# Fitting a minibinder to a Treponema protein

The surface this binder covers is built from helices and loops, with leucine and aromatic side chains lying among polar and charged ones. It belongs to a zinc/iron-chelating domain-containing protein from Treponema sp., which the 89-residue minibinder meets with its third and fourth helices. Every structure here is predicted, and every outcome is inferred from those predictions without measurement.

Target sequence: MEAADDRRPFYSDGLHFQCQRCSFCCNGFPGVVLLSEDDLKRLSEWADVTPEQFILLYCRWVEDDSGVKYLSLREKHGNECIFWSEGCGAYEARPVQCSTYPFWTAVLKDETSWKNESCHCPGINKGPLRSREEIDAQFALYKNRRPITKQD

Starting binder: SSEEIRRIIREAEEVAETGDEEELLEIIRALLKQLGSRKITKRMRINVEVIEERLEEAMEDEDGERRRRIFRQLVILLIHFLRKLLQSQ

Predicted starting complex, target first:
């Protein structure tokens, strides 16, 4: 009956994950943290400023290869996230990109990608079992976020 | 004191409306001194540190119009934070 849907992801039985608050993702790798409108609202409320003020203080525009500009958090000193201060200073208000880690496209691609990520994140393969349904929900949140853009 | 904070807020509001770049920079530094001399939350401290970084970047901007615009925006932000501090005292 379900032969056409017999292709199951490697995480069908779930994956173990628990954030260890180590913050390697905040200060160890080059990258950008793209914000959606919901992220901007949540973060500006957290910082007790207007969205326009939050953009002024905490953000920069990043251009992709096609010339589209995306709203990203700023960095300080190299790859360090603007909110890094002996941990993530804005943990409770994290952008969806941050809060859905490690359930991203690149990490969930296959079992090898998951294993390789454990070299950087001590929370991978630790803590409670995250069911397939929970993983799929987080992955959908990641994929369906709408990064803010602007055009010239 | 609360009266000192209120006084500097009034001065800062006037400078935000009509001040030149030098006046804006002077009032920014005075506002930061008021925040730095008081107990503030970790969240407010993060905001203040970022304002200081943005100020330094703006001072190096060669475009005077952009510098003045950014300075004015920083004054408005610092007034906002001092008012919040005043309400929590």
């Amino acid at each position: 009956m379900e032969a056409a849907d017999d292709r199951r992801p490697f995480y069908s039985d779930g994956l173990h994950f628990q954030c260890q608050r180590c913050s390697f993702c905040c200060n160890g790798f080059p990258g950008v943290v793209l914000l959606s409108e919901d992220d901007l609202k949540r973060l500006s409320e957290w910082a007790d400023v207007t969205p326009e003020q939050f953009i002024l203080l905490y953000c920069r525009w990043v251009e992709d290869d096609s010339g589209v500009k995306y709203l990203s958090l700023r960095e300080k000193h190299g790859n360090e996230c603007i909110f890094w201060s002996e941990g993530c200073g804005a943990y409770e208000a994290r952008p969806v990109q941050c809060s859905t880690y490690p359930f991203w496209t690149a990490v969930l691609k296959d079992e090898t990608s998951w294993k390789n990520e454990s070299c950087h994140c001590p929370g991978i393969n630790k803590g409670p079992l995250r069911s397939r349904e929970e993983i799929d929900a987080q992955f959908a949140l990641y994929k369906n976020r709408r990064p803010i853009t602007k055009q010239d | 004191s609360s009266e000192e904070i209120r006084r500097i807020i009034r001065e800062a509001e006037e400078v935000a409306e009509t001040g030149d770049e030098e006046e804006l920079l002077e009032i920014i530094r005075a506002l930061l001194k008021q925040l730095g001399s008081r107990k503030i939350t970790k969240r407010m401290r993060i905001n203040v540190e970022v304002i200081e970084e943005r100020l330094e970047e703006a001072m190096e901007d060669e475009d005077g119009e952009r510098r003045r615009r950014i300075f004015r925006q920083l004054v408005i932000l610092l007034i906002h934070f001092l008012r919040k501090l005043l309400q929590s005292q």

Each variant is made from, and compared with, the parent sequence, meaning the best design so far. Substitutions are always in the binder, and target residues are identified as such.

## Helix 3

What does p.Arg54Glu do?

It is expected to hurt badly. Arg54 hydrogen-bonds to the backbone of target Leu56 and rests against target Leu57 and Arg74. Glutamate might seem a better neighbour for that positive arginine, yet the variant cannot be placed reliably on the target. Losing the long side chain's contacts may contribute.

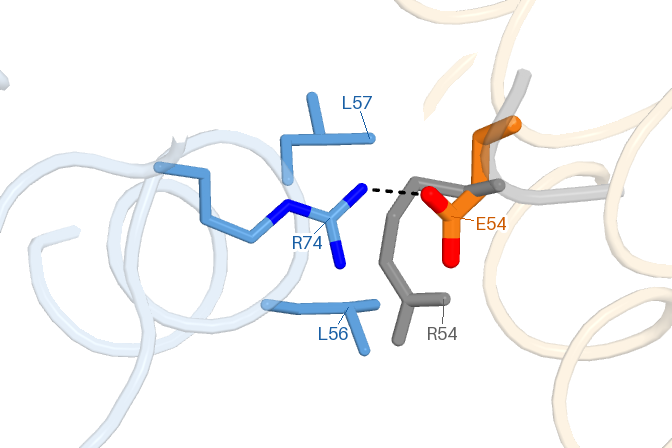
Close-up of p.Arg54Glu, with the old side chain gray, the new one orange, and target Leu56, Leu57 and Arg74 blue. Dashes in these pictures mark polar contacts in a single prediction; the text counts only contacts that most of the models share.

How does p.Glu57Asp fare?

The modelled interface holds steady. Both acids form a salt bridge with target Arg74, so this pairing appears to tolerate a shorter side chain. The parent sequence keeps Glu57.

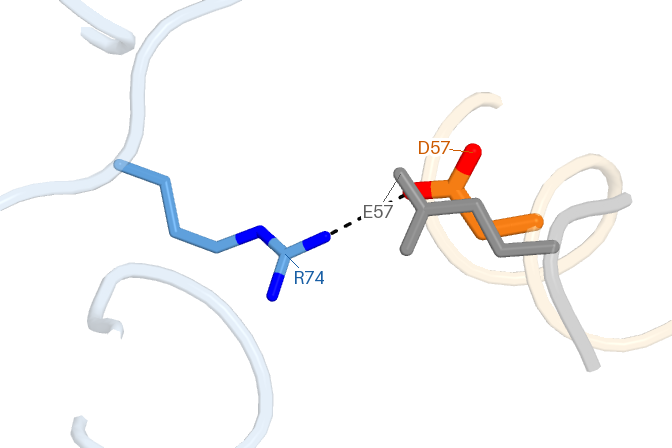
The p.Glu57Asp substitution beside target Arg74.

What follows from p.Arg54Phe?

Little change is expected, and Arg54 stays. Phenylalanine gives up the backbone hydrogen bond but lies against target Leu56 and Leu57. Elsewhere, Glu53 gains a hydrogen bond to target His77, while Ile51 and Leu77 lose some packing. Covering the target's leucines may matter more here than carrying a charge.

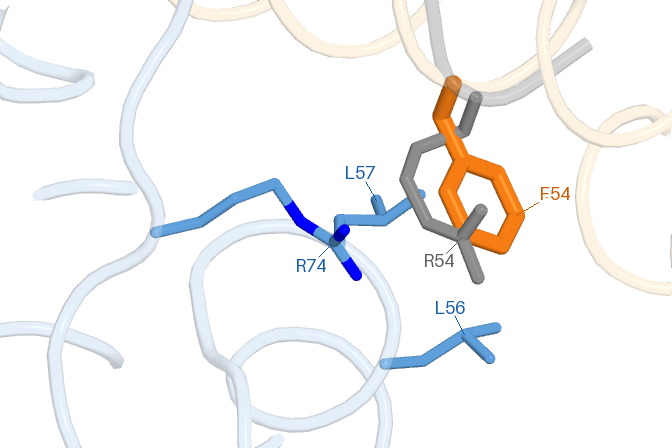
The p.Arg54Phe substitution with target Leu56, Leu57 and Arg74.

What is the effect of p.Asn47Trp?

The modelled interface deteriorates sharply. Asn47 hydrogen-bonds to target Tyr58 and the backbone of target Ala47, whereas tryptophan yields no dependable binding arrangement. Its large ring probably neither fits the space nor reproduces the small amide's bonds.

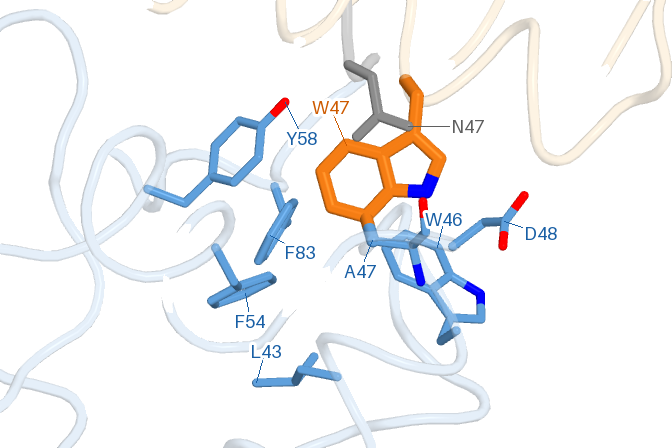
The p.Asn47Trp substitution among target residues including Trp46, Ala47 and Tyr58.

What happens with p.Val50Ile + p.Arg54Phe?

This pair is expected to hurt severely. Val50 nestles against target Leu57, Tyr58 and Ile82 in the parent sequence, but the variant's placement is too uncertain to assign contacts. Since Phe54 alone is tolerated, suspicion falls on isoleucine's extra bulk, by itself or combined with the ring.

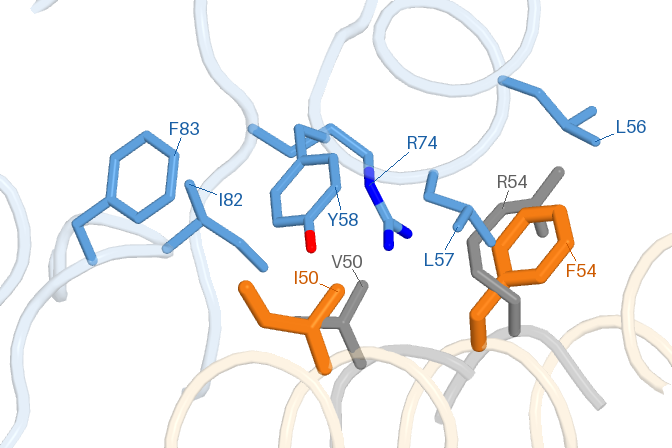
The p.Val50Ile + p.Arg54Phe pair with target residues including Leu57, Tyr58 and Ile82.

## The contact with target Trp46

How does p.Arg43Asn compare with the parent sequence?

The modelled interface deteriorates. Arg43, on helix 3, leans on target Trp46 and hydrogen-bonds to its backbone. Asparagine makes no lasting contact, probably because it is short and polar. Farther along the helix, Ile51 loses its packing and Arg54 its backbone hydrogen bond.

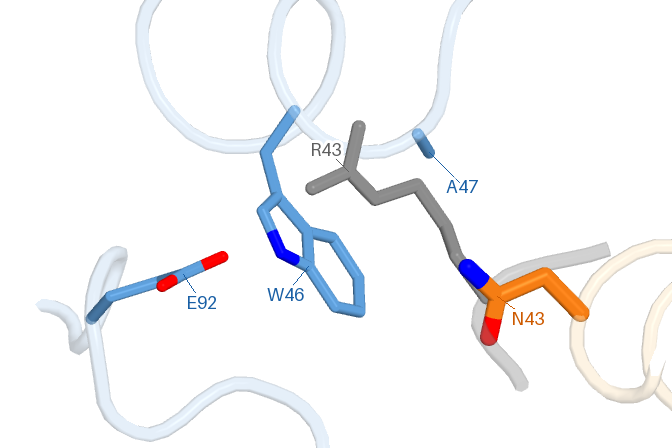
The p.Arg43Asn substitution with target Trp46, Ala47 and Glu92.

And p.Arg43Met?

It is expected to help, and Met43 enters the parent sequence. Methionine forgoes the hydrogen bond but touches both target Trp46 and Ala47, suggesting that this patch suits a nonpolar chain. Meanwhile, Arg54 shifts its backbone bond from target Leu56 to Leu57, and Ile46 and Val50 lose contact with target Gly89 and Ile82, respectively.

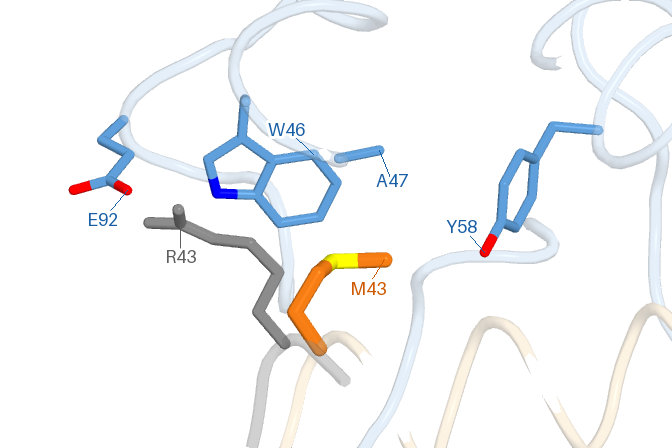
The p.Arg43Met substitution with target Trp46, Ala47, Tyr58 and Glu92.

## Across helices 3 and 4

What comes of p.Leu77Ala?

The modelled interface improves, so Ala77 is carried forward. On helix 4, Leu77 contacts target Gln53 and Leu57. Alanine keeps only the former, while His80 also comes to rest on target Gln53. A smaller side chain may let this helix settle more comfortably.

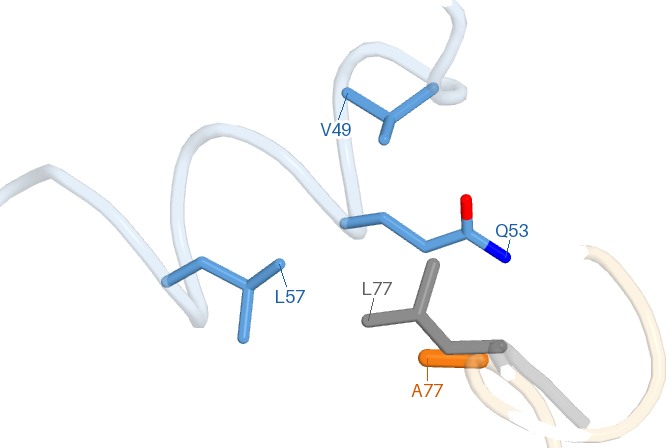
The p.Leu77Ala substitution with target Val49, Gln53 and Leu57.

What does p.Ile46Met + p.His80Tyr do?

Together they are expected to help, and both join the parent sequence. Where Ile46 on helix 3 only grazes target Tyr58, methionine lies against target Tyr58, Ile82 and Phe83. On helix 4, Tyr80 keeps histidine's contact with target Gln53 and adds target Thr50. Met43 also reaches target Tyr58, though Phe81 leaves target Val49. Broader packing is a plausible explanation, but neither substitution can be credited alone.

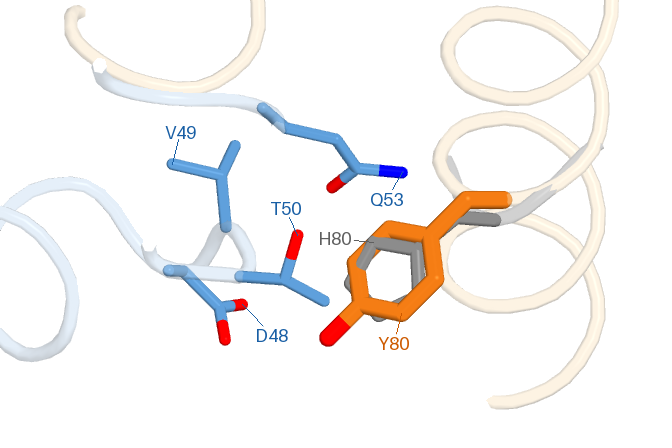
The p.His80Tyr substitution with target Asp48, Val49, Thr50 and Gln53.

How does the interface respond to p.Met43Tyr?

In the model, it deteriorates. Met43 spans target Trp46, Ala47 and Tyr58, whereas tyrosine meets only the tryptophan. Neighbouring Met46 trades target Tyr58 and Ile82 for target Trp46, and Leu74 loses target Leu56, although Phe81 regains target Val49. The rigid ring seems to disturb the packing around it.

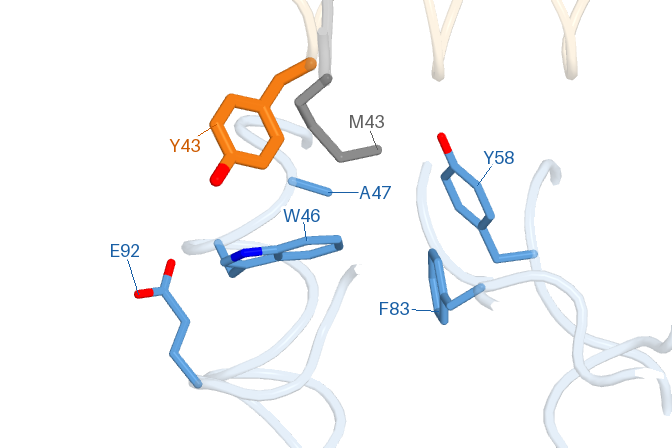
The p.Met43Tyr substitution among target residues including Trp46, Ala47 and Tyr58.

## Glutamates on helices 3 and 1

What is expected of p.Glu52Met?

It should neither help nor hurt, and it is not kept. Neither side chain at this helix 3 position engages the target consistently. Elsewhere, Phe81 picks up target Val49 while Met43 and Met46 shed some packing, with no evident net effect.

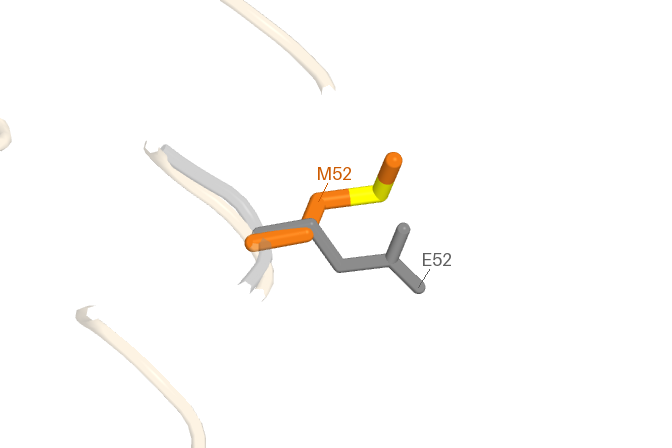
The p.Glu52Met substitution, with no target residue near enough to draw.

What about p.Glu3Ser?

The modelled interface is essentially unchanged, so Glu3 remains. This position lies on helix 1, where neither residue maintains contact with the target. An added contact between Tyr80 and target Val49 brings no clear benefit.

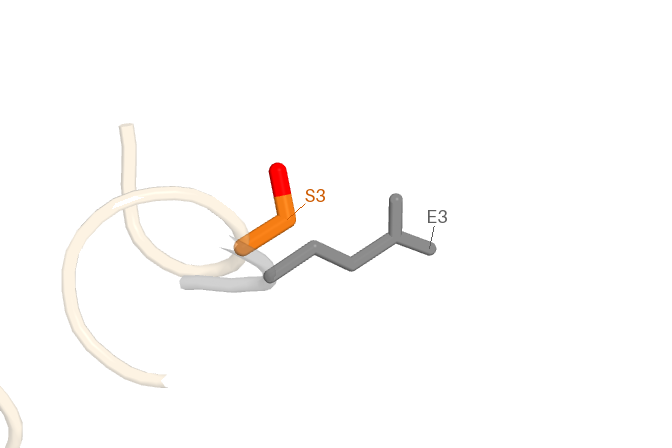
The p.Glu3Ser substitution, with no target residue within drawing range.

## The packing faces of helices 3 and 4

How does p.Met43Val turn out?

No real difference is expected, and Met43 stays. Valine still touches target Trp46 and Ala47, though it misses target Tyr58, and Met46 loses target Ile82. Set beside arginine, asparagine and tyrosine, this suggests that a nonpolar, nonaromatic side chain matters more than length.

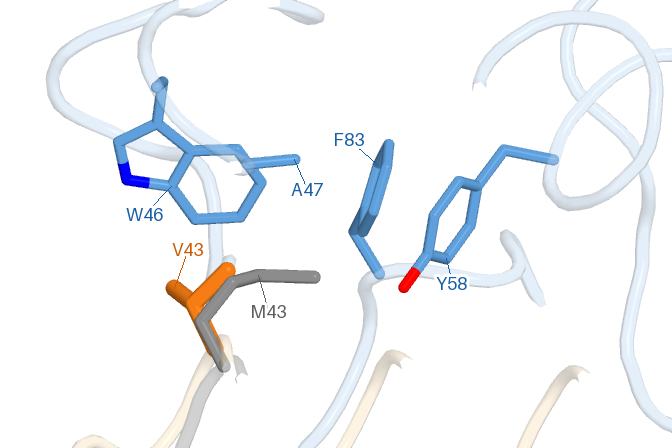
The p.Met43Val substitution with target Trp46, Ala47, Tyr58 and Phe83.

What results from p.Tyr80Phe?

The modelled interface stays level. Either ring sits against target Thr50 and Gln53, so the hydroxyl group appears dispensable. The parent sequence retains Tyr80.

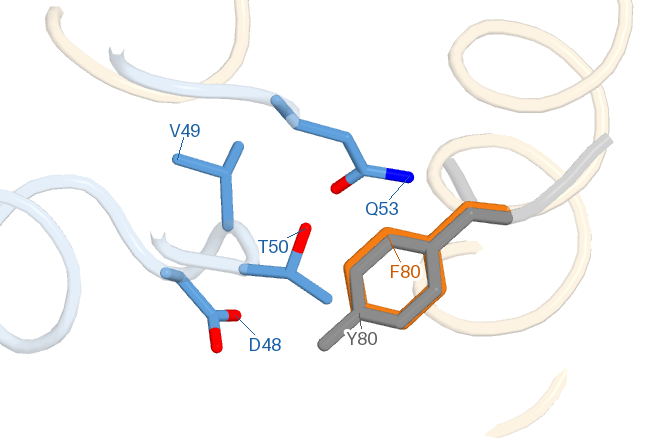
The p.Tyr80Phe substitution with target Asp48, Val49, Thr50 and Gln53.

How does p.Thr41His + p.Ile51Leu fare?

The pair is expected to be neutral, and neither is adopted. Loop position 41 has no stable target contact before or after, and leucine at 51 meets target Leu57 as isoleucine does. Met43 and Met46 lose some packing and Phe81 gains some, apparently at no overall cost.

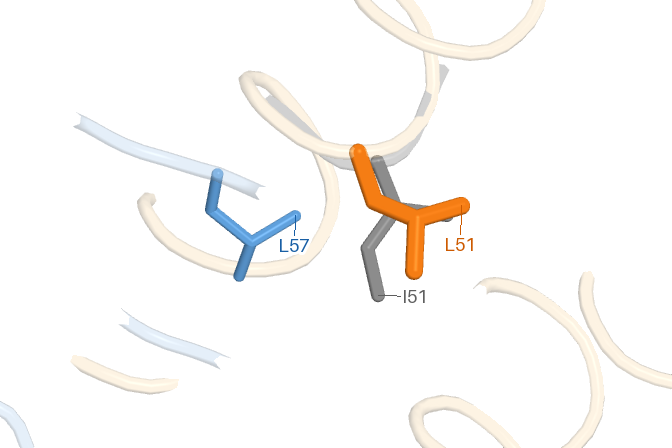
The p.Ile51Leu substitution beside target Leu57.

What is the effect of p.Met46Trp?

This substitution is expected to hurt. Tryptophan keeps target Phe83 and reaches target Trp46, Ser85 and Gly89, but abandons target Tyr58 and Ile82. The bulky ring may be unable to sit where flexible methionine does, and its new contacts do not seem to compensate.

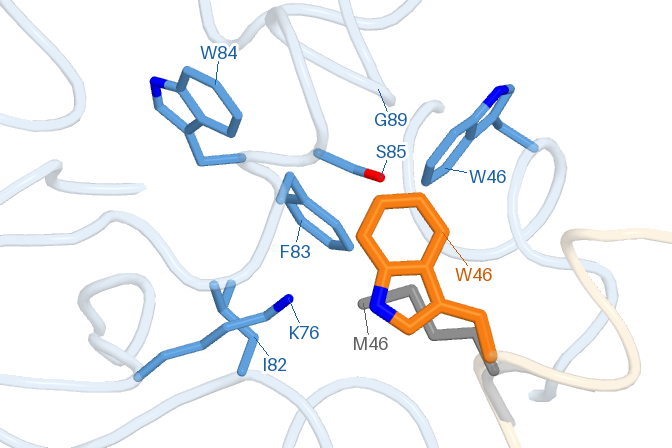
The p.Met46Trp substitution among target residues including Trp46, Phe83, Ser85 and Gly89.

What happens with p.Ser1Gly + p.Gln73Arg?

The modelled interface neither improves nor deteriorates, and the parent sequence stands. Position 1 makes no persistent target contact in either form. On helix 4, arginine rests on target Leu56 just as Gln73 does, so its charge seems to add little.

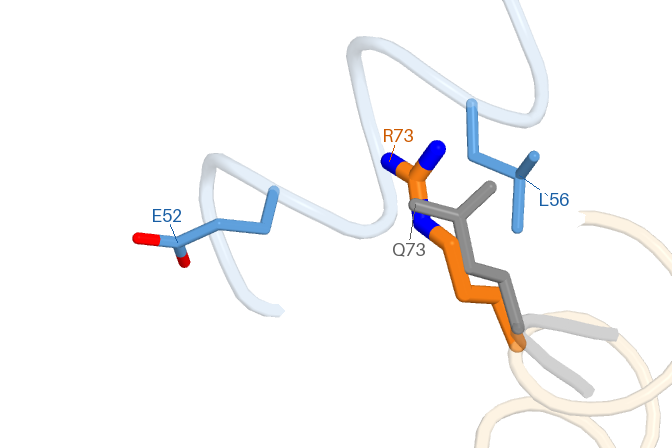
The p.Gln73Arg substitution with target Glu52 and Leu56.

## The whole interface

The best design carries p.Arg43Met + p.Ile46Met + p.Leu77Ala + p.His80Tyr. Its modelled interface improves greatly on the starting one and is predicted with confidence.

Final binder: SSEEIRRIIREAEEVAETGDEEELLEIIRALLKQLGSRKITKMMRMNVEVIEERLEEAMEDEDGERRRRIFRQLVIALIYFLRKLLQSQ

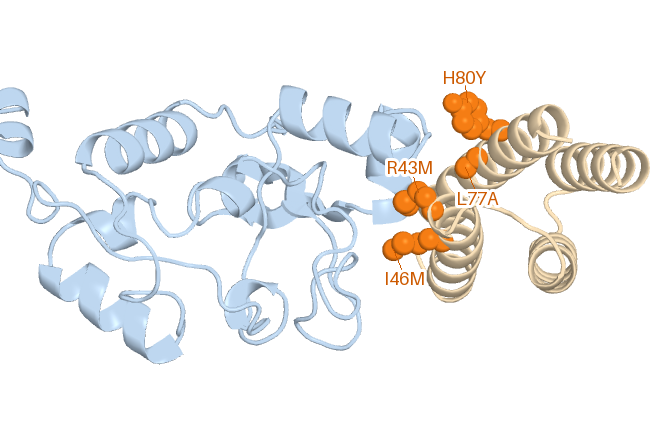
The final complex, with the target pale blue, the binder pale orange, and side chains that differ from the start as orange spheres.

On helix 3, the predictions favor aliphatic side chains against the target's Trp46, Ala47, Tyr58, Ile82 and Phe83: methionine or valine at binder position 43, and methionine at 46, although its gain is seen only together with Tyr80. They also favor keeping Asn47 for its hydrogen bonds and Val50 for compact packing. Isoleucine or leucine at 51 and arginine or phenylalanine at 54 can cover target Leu57, while either acid at 57 pairs with target Arg74.

On helix 4, the favored arrangement has a small alanine at 77 and tyrosine or phenylalanine at 80, both against target Gln53. Lys84 forms a salt bridge with target Asp48, though no variant tests its importance.

The predictions argue against asparagine or tyrosine at 43, tryptophan at 46 or 47, glutamate at 54, and Ile50 combined with Phe54. On this surface, they favor side chains that fit the available space over added bulk or a charge match alone.